# Designing a minibinder for a DUF2442 protein

The target is a DUF2442 domain-containing protein from Sphingomonadaceae.

Target sequence: MGNAPSPLSAHFDEHNLWVELIDGRTLGVPLTWFPRLLHASESDRLAFFLSRDGIHWDELDEDISVEGLLSVSLHRPFT

Starting binder: MPRSKEEIYEEIGRRLFNEYGIPEEDQEELIEIVLKLTPGAKESRVRDYFEAFAEQYYEAVRARAA

Structure prediction before any mutation:
Amino acid sequence: MGNAPSPLSAHFDEHNLWVELIDGRTLGVPLTWFPRLLHASESDRLAFFLSRDGIHWDELDEDISVEGLLSVSLHRPFT
Amino acid sequence: MPRSKEEIYEEIGRRLFNEYGIPEEDQEELIEIVLKLTPGAKESRVRDYFEAFAEQYYEAVRARAA
Repeated sequence: MGNAPSPLSAHFDEHNLWVELIDGRTLGVPLTWFPRLLHASESDRLAFFLSRDGIHWDELDEDISVEGLLSVSLHRPFT
Repeated sequence: MPRSKEEIYEEIGRRLFNEYGIPEEDQEELIEIVLKLTPGAKESRVRDYFEAFAEQYYEAVRARAA
């Protein structure tokens, strides 16, 4: 598994998932990159838990790794 | 040598992106992003991401052409 910093918290706004990391960075990614989150009810979307490596939604069968988020932040696929 | 799971998922992505008419040069980057977002995921979850990214690409192209 990678050396990515652990998530401390996560929140959503209209367009993005925001993840705060233990090293002080905040990552913002579009919700449209995560179809299960995008199409979830607000209550299901908010029902996550954090692990050392990522964010997990048992009800959605969705897992997002911080390493994955950091890897894709270097890409700009729709611009 | 048997194909890796990543190679199998890459083919799935290419087939789906071809159905949407996404140019081959753009497909490689989109596939890479999807696979980075879905490490260890089962096929059904990976397909959900490929579909979502194909739809996003299509919408982005339409927005630029408008």

All structures and binding effects here are computed predictions, not measurements.

## G40R

Does G40R raise binding?

Prediction: It doesn't; binding is about flat.

The loop glycine has no steady target contact, whereas arginine hydrogen-bonds to target H56 and touches D63. Elsewhere, binder L37 gains contacts while E29, I33 and R45 lose some, which may cancel the benefit. The starting design remains the parent.

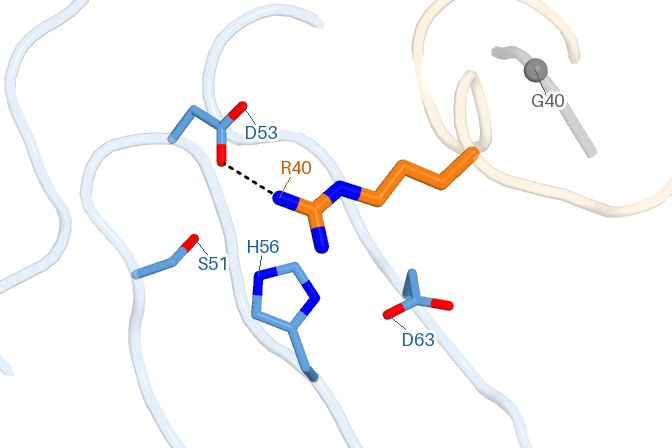
G40R near target H56 and D63, with the old side chain gray, the new one orange and target residues blue. In every panel, a dashed line is a polar contact in that particular model; the description keeps to bonds found in a majority of the models.

## E29R

How does E29R change affinity for the target?

Prediction: It probably raises it.

In helix 2, glutamate hydrogen-bonds to target H75. Arginine instead bonds to the backbone of target R76 and P77 and rests against the proline. Its long, hydrogen-donating side chain seems suited to this loop's carbonyls. E29R carries forward.

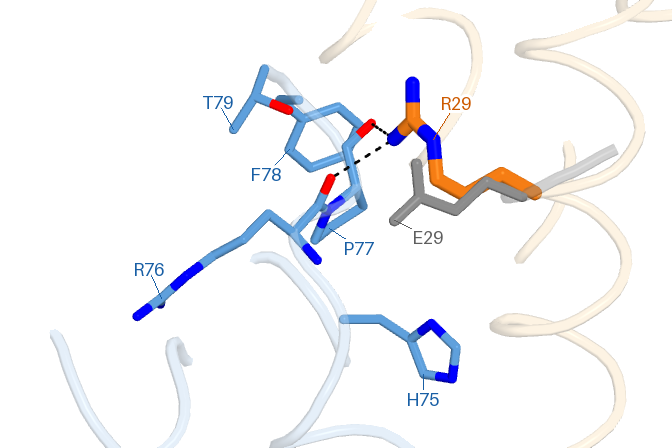
E29R beside target H75, R76 and P77.

## R45N+F53W

How does R45N+F53W change binding?

Prediction: It boosts binding.

Both sit in helix 3. Binder R45 forms a salt bridge with target E62 but crowds the like-charged R36. Asparagine removes that likely repulsion and hydrogen-bonds to E62 and the D61 backbone. Tryptophan keeps phenylalanine's contacts with target P77 and F78 and adds a hydrogen bond to the W33 backbone. Either could help, and both carry forward.

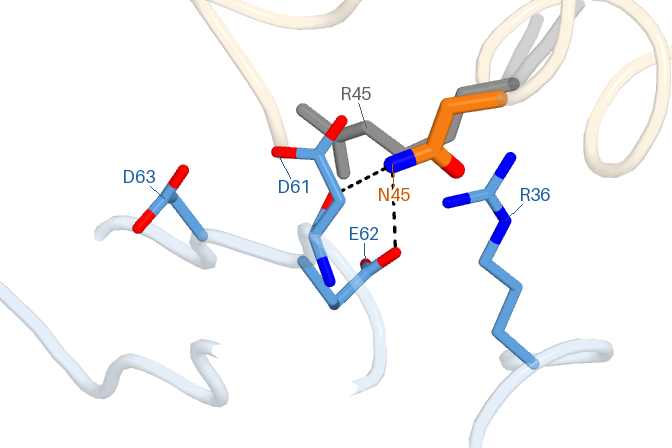
R45N among target R36, D61, E62 and D63.

## R29V+L37Y+P39L+Q56L

Does R29V+L37Y+P39L+Q56L sacrifice binding strength?

Prediction: Yes, heavily, and its placement on the target is uncertain.

In the parent, L37 in helix 2 nestles among target F34, I64, G68, L69 and V72, where tyrosine may be too large. Valine cannot make R29's bond to target P77, and leucine cannot make Q56's bonds to T32. P39L also alters a loop touching target S65. No single culprit is isolated, and the parent stays.

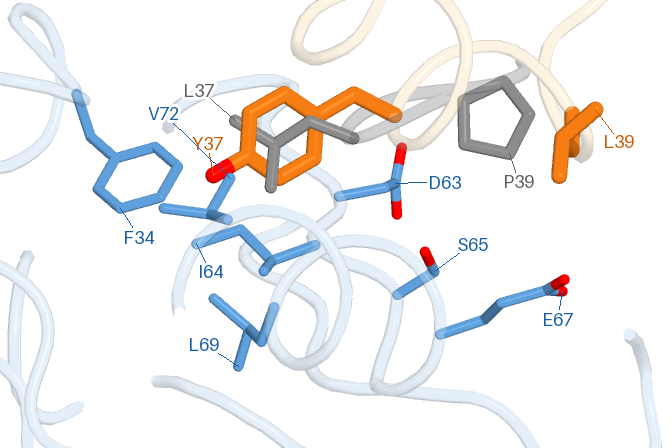
L37Y and P39L near target F34, I64, S65 and L69.

## L30F+W53L

Does L30F+W53L raise binding?

Prediction: It doesn't; it lowers it sharply, leaving no reliable docking.

The parent's L30 and W53 both touch target P77. Phenylalanine may crowd that spot, while leucine lacks tryptophan's broad ring and its hydrogen bond to target W33. Neither is kept.

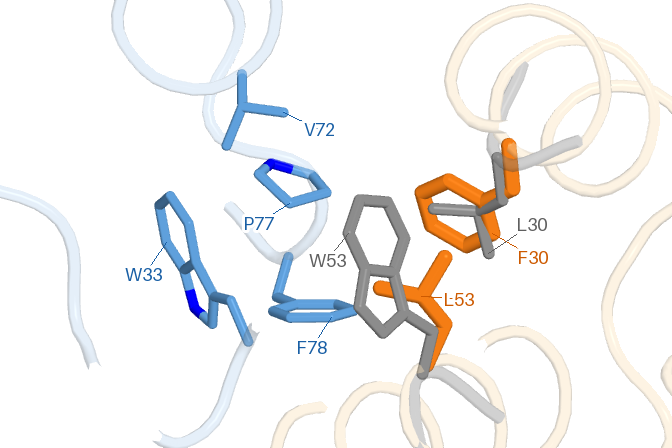
W53L and L30F, overlaid on the parent's pose, near target W33, P77 and F78.

## L37M+K42H

How does L37M+K42H change affinity?

Prediction: It probably lowers it greatly, with the binder's position unresolved.

Methionine is hydrophobic, but more flexible than leucine and differently shaped. Histidine, shorter and mostly neutral, would likely forfeit the salt bridge from loop residue K42 to target D61. Either could be responsible, and the parent stands.

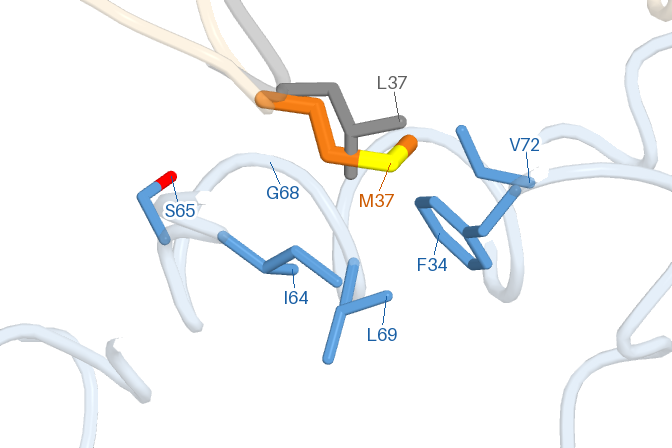
L37M among target F34, I64, L69 and V72.

## L37N+Y49L

Briefly, what does L37N+Y49L do to binding?

Prediction: It erodes binding severely, and no dependable complex emerges.

Asparagine would put a polar amide into L37's greasy pocket. In helix 3, Y49 lies against target F34 and P35 and hydrogen-bonds to E62, a bond leucine's side chain cannot make. Both replacements are dropped.

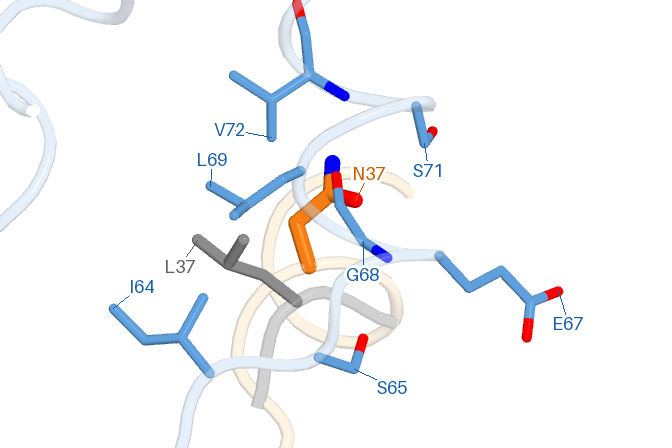
L37N, overlaid on the parent's pose, near target I64, L69 and V72.

## I33A+Q56L

Does I33A+Q56L sacrifice binding strength?

Prediction: No, strength improves.

In helix 2, I33 contacts target V72, while alanine only grazes V72 and P77. In helix 3, leucine gives up Q56's hydrogen bonds to target T32 but lies against T32, W33 and F78, plausibly suiting that aromatic surface. Both carry forward, and Q56L's presence in an earlier weak candidate shows why bundled replacements are hard to judge.

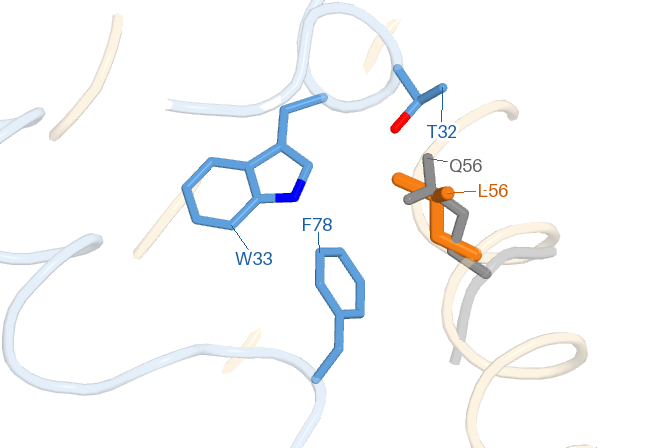
Q56L against target T32, W33 and F78.

## S44D+D48E

Does S44D+D48E raise binding?

Prediction: It does.

Both helix 3 positions face target R36. Aspartate turns S44's hydrogen bond into a salt bridge, and the longer glutamate keeps D48's salt bridge while lying against the arginine. Binder N45 also bonds to R36, though it loses target D61. Two acids flanking one positive charge plausibly explain the gain, and both join the parent.

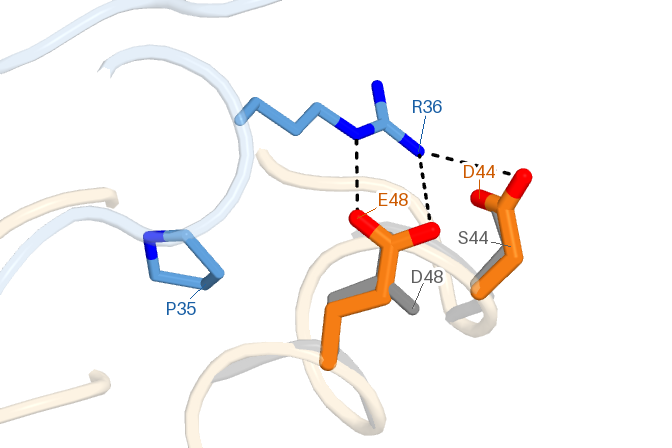
D48E and S44D near target P35 and R36.

## K36G

How does K36G change affinity?

Prediction: It probably leaves it about unchanged.

Binder K36, in helix 2, hydrogen-bonds to target S65 through its backbone. Glycine only brushes S65 and G68, suggesting that the lysine contributes little. The parent keeps K36.

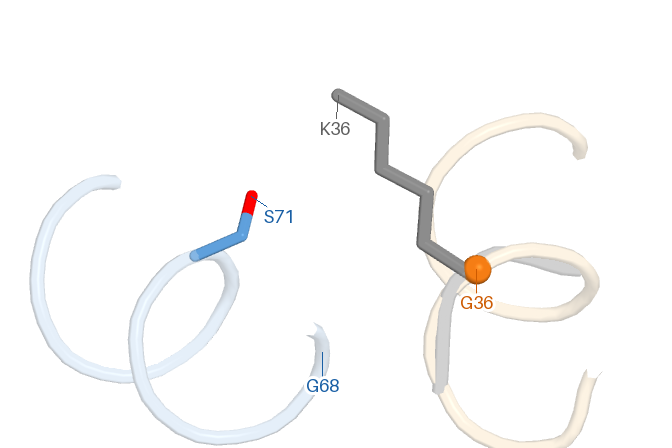
K36G near target G68 and S71.

## K36S+L37P+N45W+L56Y

In short, how does K36S+L37P+N45W+L56Y change binding?

Prediction: It erodes binding badly, leaving the arrangement in doubt.

Proline can disrupt helix 2 and lacks a backbone NH, threatening L37's main-chain bond with target S65. Tryptophan would displace N45's bonds to target R36 and E62, and tyrosine may crowd L56's site. K36S seems a milder change, but the effects cannot be separated. None is kept.

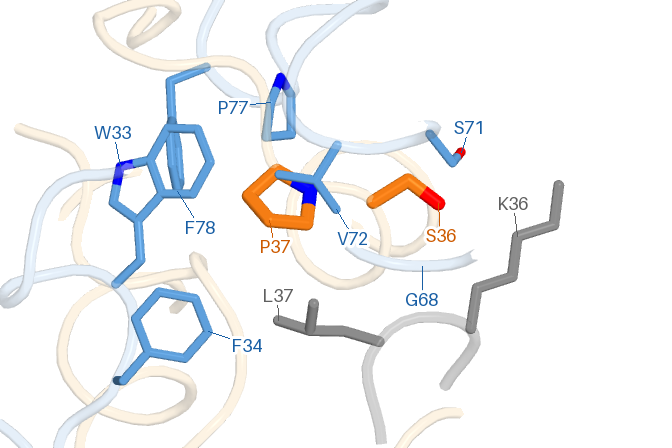
L37P and K36S, overlaid on the parent's pose, near target F34, G68, S71 and V72.

## E11A

Does E11A sacrifice binding strength?

Prediction: No, strength is roughly preserved.

Neither side chain at this helix 1 position makes steady contact with the target. Binder N45 loses its hydrogen bond to target R36 without apparent cost. The parent is unchanged.

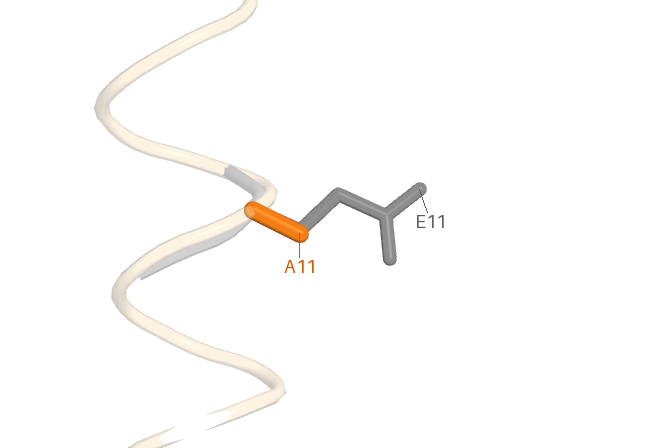
E11A, with no target residue close enough to draw.

## L37E+R64Q

Does L37E+R64Q raise binding?

Prediction: It doesn't; it lowers it steeply, with no trustworthy fit.

Glutamate would bury a charge among target F34, I64 and L69, which is usually costly. In helix 3, the shorter glutamine may miss R64's hydrogen bond to the target F78 backbone. The pair is discarded.

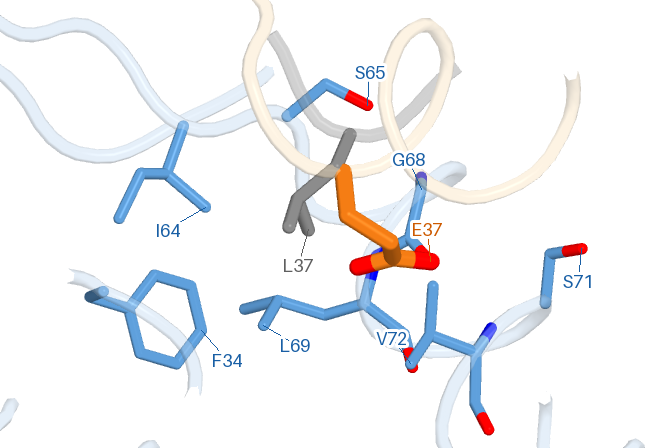
L37E, overlaid on the parent's pose, among target F34, I64, L69 and V72.

## K36G+T38L+G40R+Y49N

How does K36G+T38L+G40R+Y49N change affinity?

Prediction: It probably raises it.

In the binder's loop, T38 hydrogen-bonds to the target D63 backbone, whereas leucine reaches F34 and I64. Y49N gives up target F34 and E62 but keeps P35, perhaps making room for that leucine. R40 touches target D63, and G36 makes only glancing contact.

K36G and G40R were each predicted to be neutral alone in earlier parents, which points toward T38L and Y49N without proving it. All four carry forward.

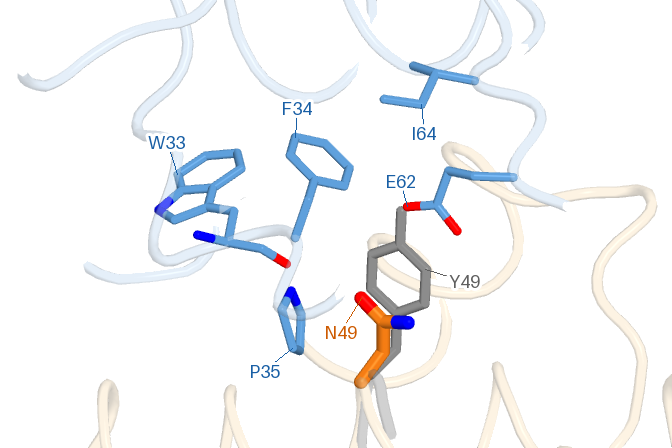
Y49N near target F34, P35 and E62.

## I8R+I22V

Put briefly, what does I8R+I22V do to binding?

Prediction: It leaves binding essentially as is.

Position 8 in helix 1 and position 22 in a loop have no steady target contact before or after, which probably explains the indifference. The parent stays.

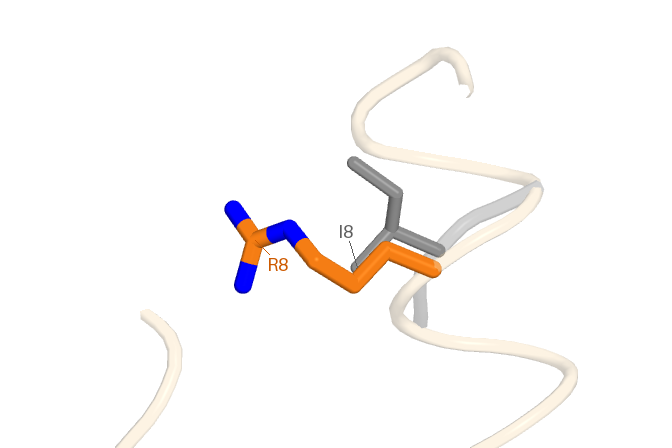
I8R, with no target residue within drawing range.

## S4A+V46I

Does S4A+V46I sacrifice binding strength?

Prediction: No, strength is about the same.

Neither position 4, near the N-terminus, nor position 46 in helix 3 engages the target in either version. Binder L38 loses contact with target I64, with no evident penalty. Neither replacement is adopted.

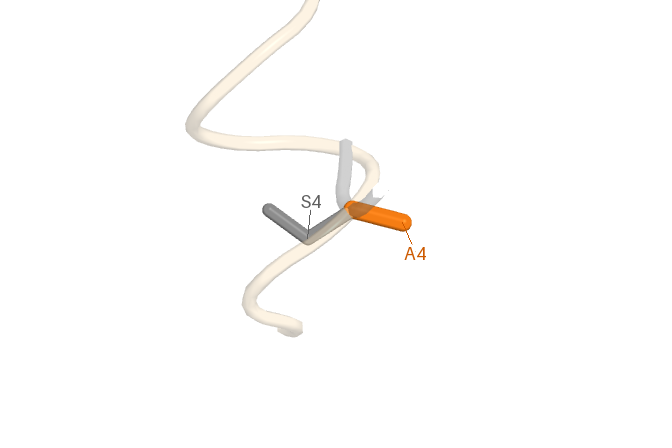
S4A, with no target residue near enough to show.

## The resulting design

The best design is the parent formed by K36G+T38L+G40R+Y49N, which also carries E29R, I33A, S44D, R45N, D48E, F53W and Q56L. It is predicted to bind far better than the start, with a confidently modelled interface.

Final binder: MPRSKEEIYEEIGRRLFNEYGIPEEDQERLIEAVLGLLPRAKEDNVRENFEAWAELYYEAVRARAA

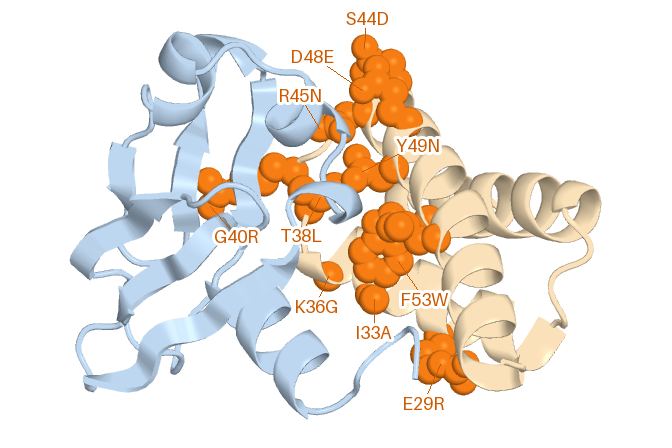
The final complex, with the target pale blue, the binder pale orange and side chains that differ from the start as orange spheres.

## What this target wants

The predictions favor a hydrophobic center. Binder L37 sits among target W33, F34, G68, L69 and V72 and pairs its backbone with S65, while L38 covers F34 and I64. Nearby, binder L30, W53 and L56 share the surface formed by target W33, P77 and F78, with W53 adding a hydrogen bond.

Around that center, they favor matched polar groups: acids at binder 44 and 48 for target R36, a neutral asparagine at 45 for E62, and lysine at 42 for D61. Arginines at 29 and 64 bond to the backbone at target P77 and F78. Small residues suffice at binder 33 and 36, and asparagine serves at 49 alongside L38.

The predictions argue against replacing L37: every candidate that does so fares far worse, although each also carries other changes. Shrinking W53 while enlarging L30, or placing a positive charge beside target R36, also looks unfavorable. Replacements away from the interface offer little predicted gain.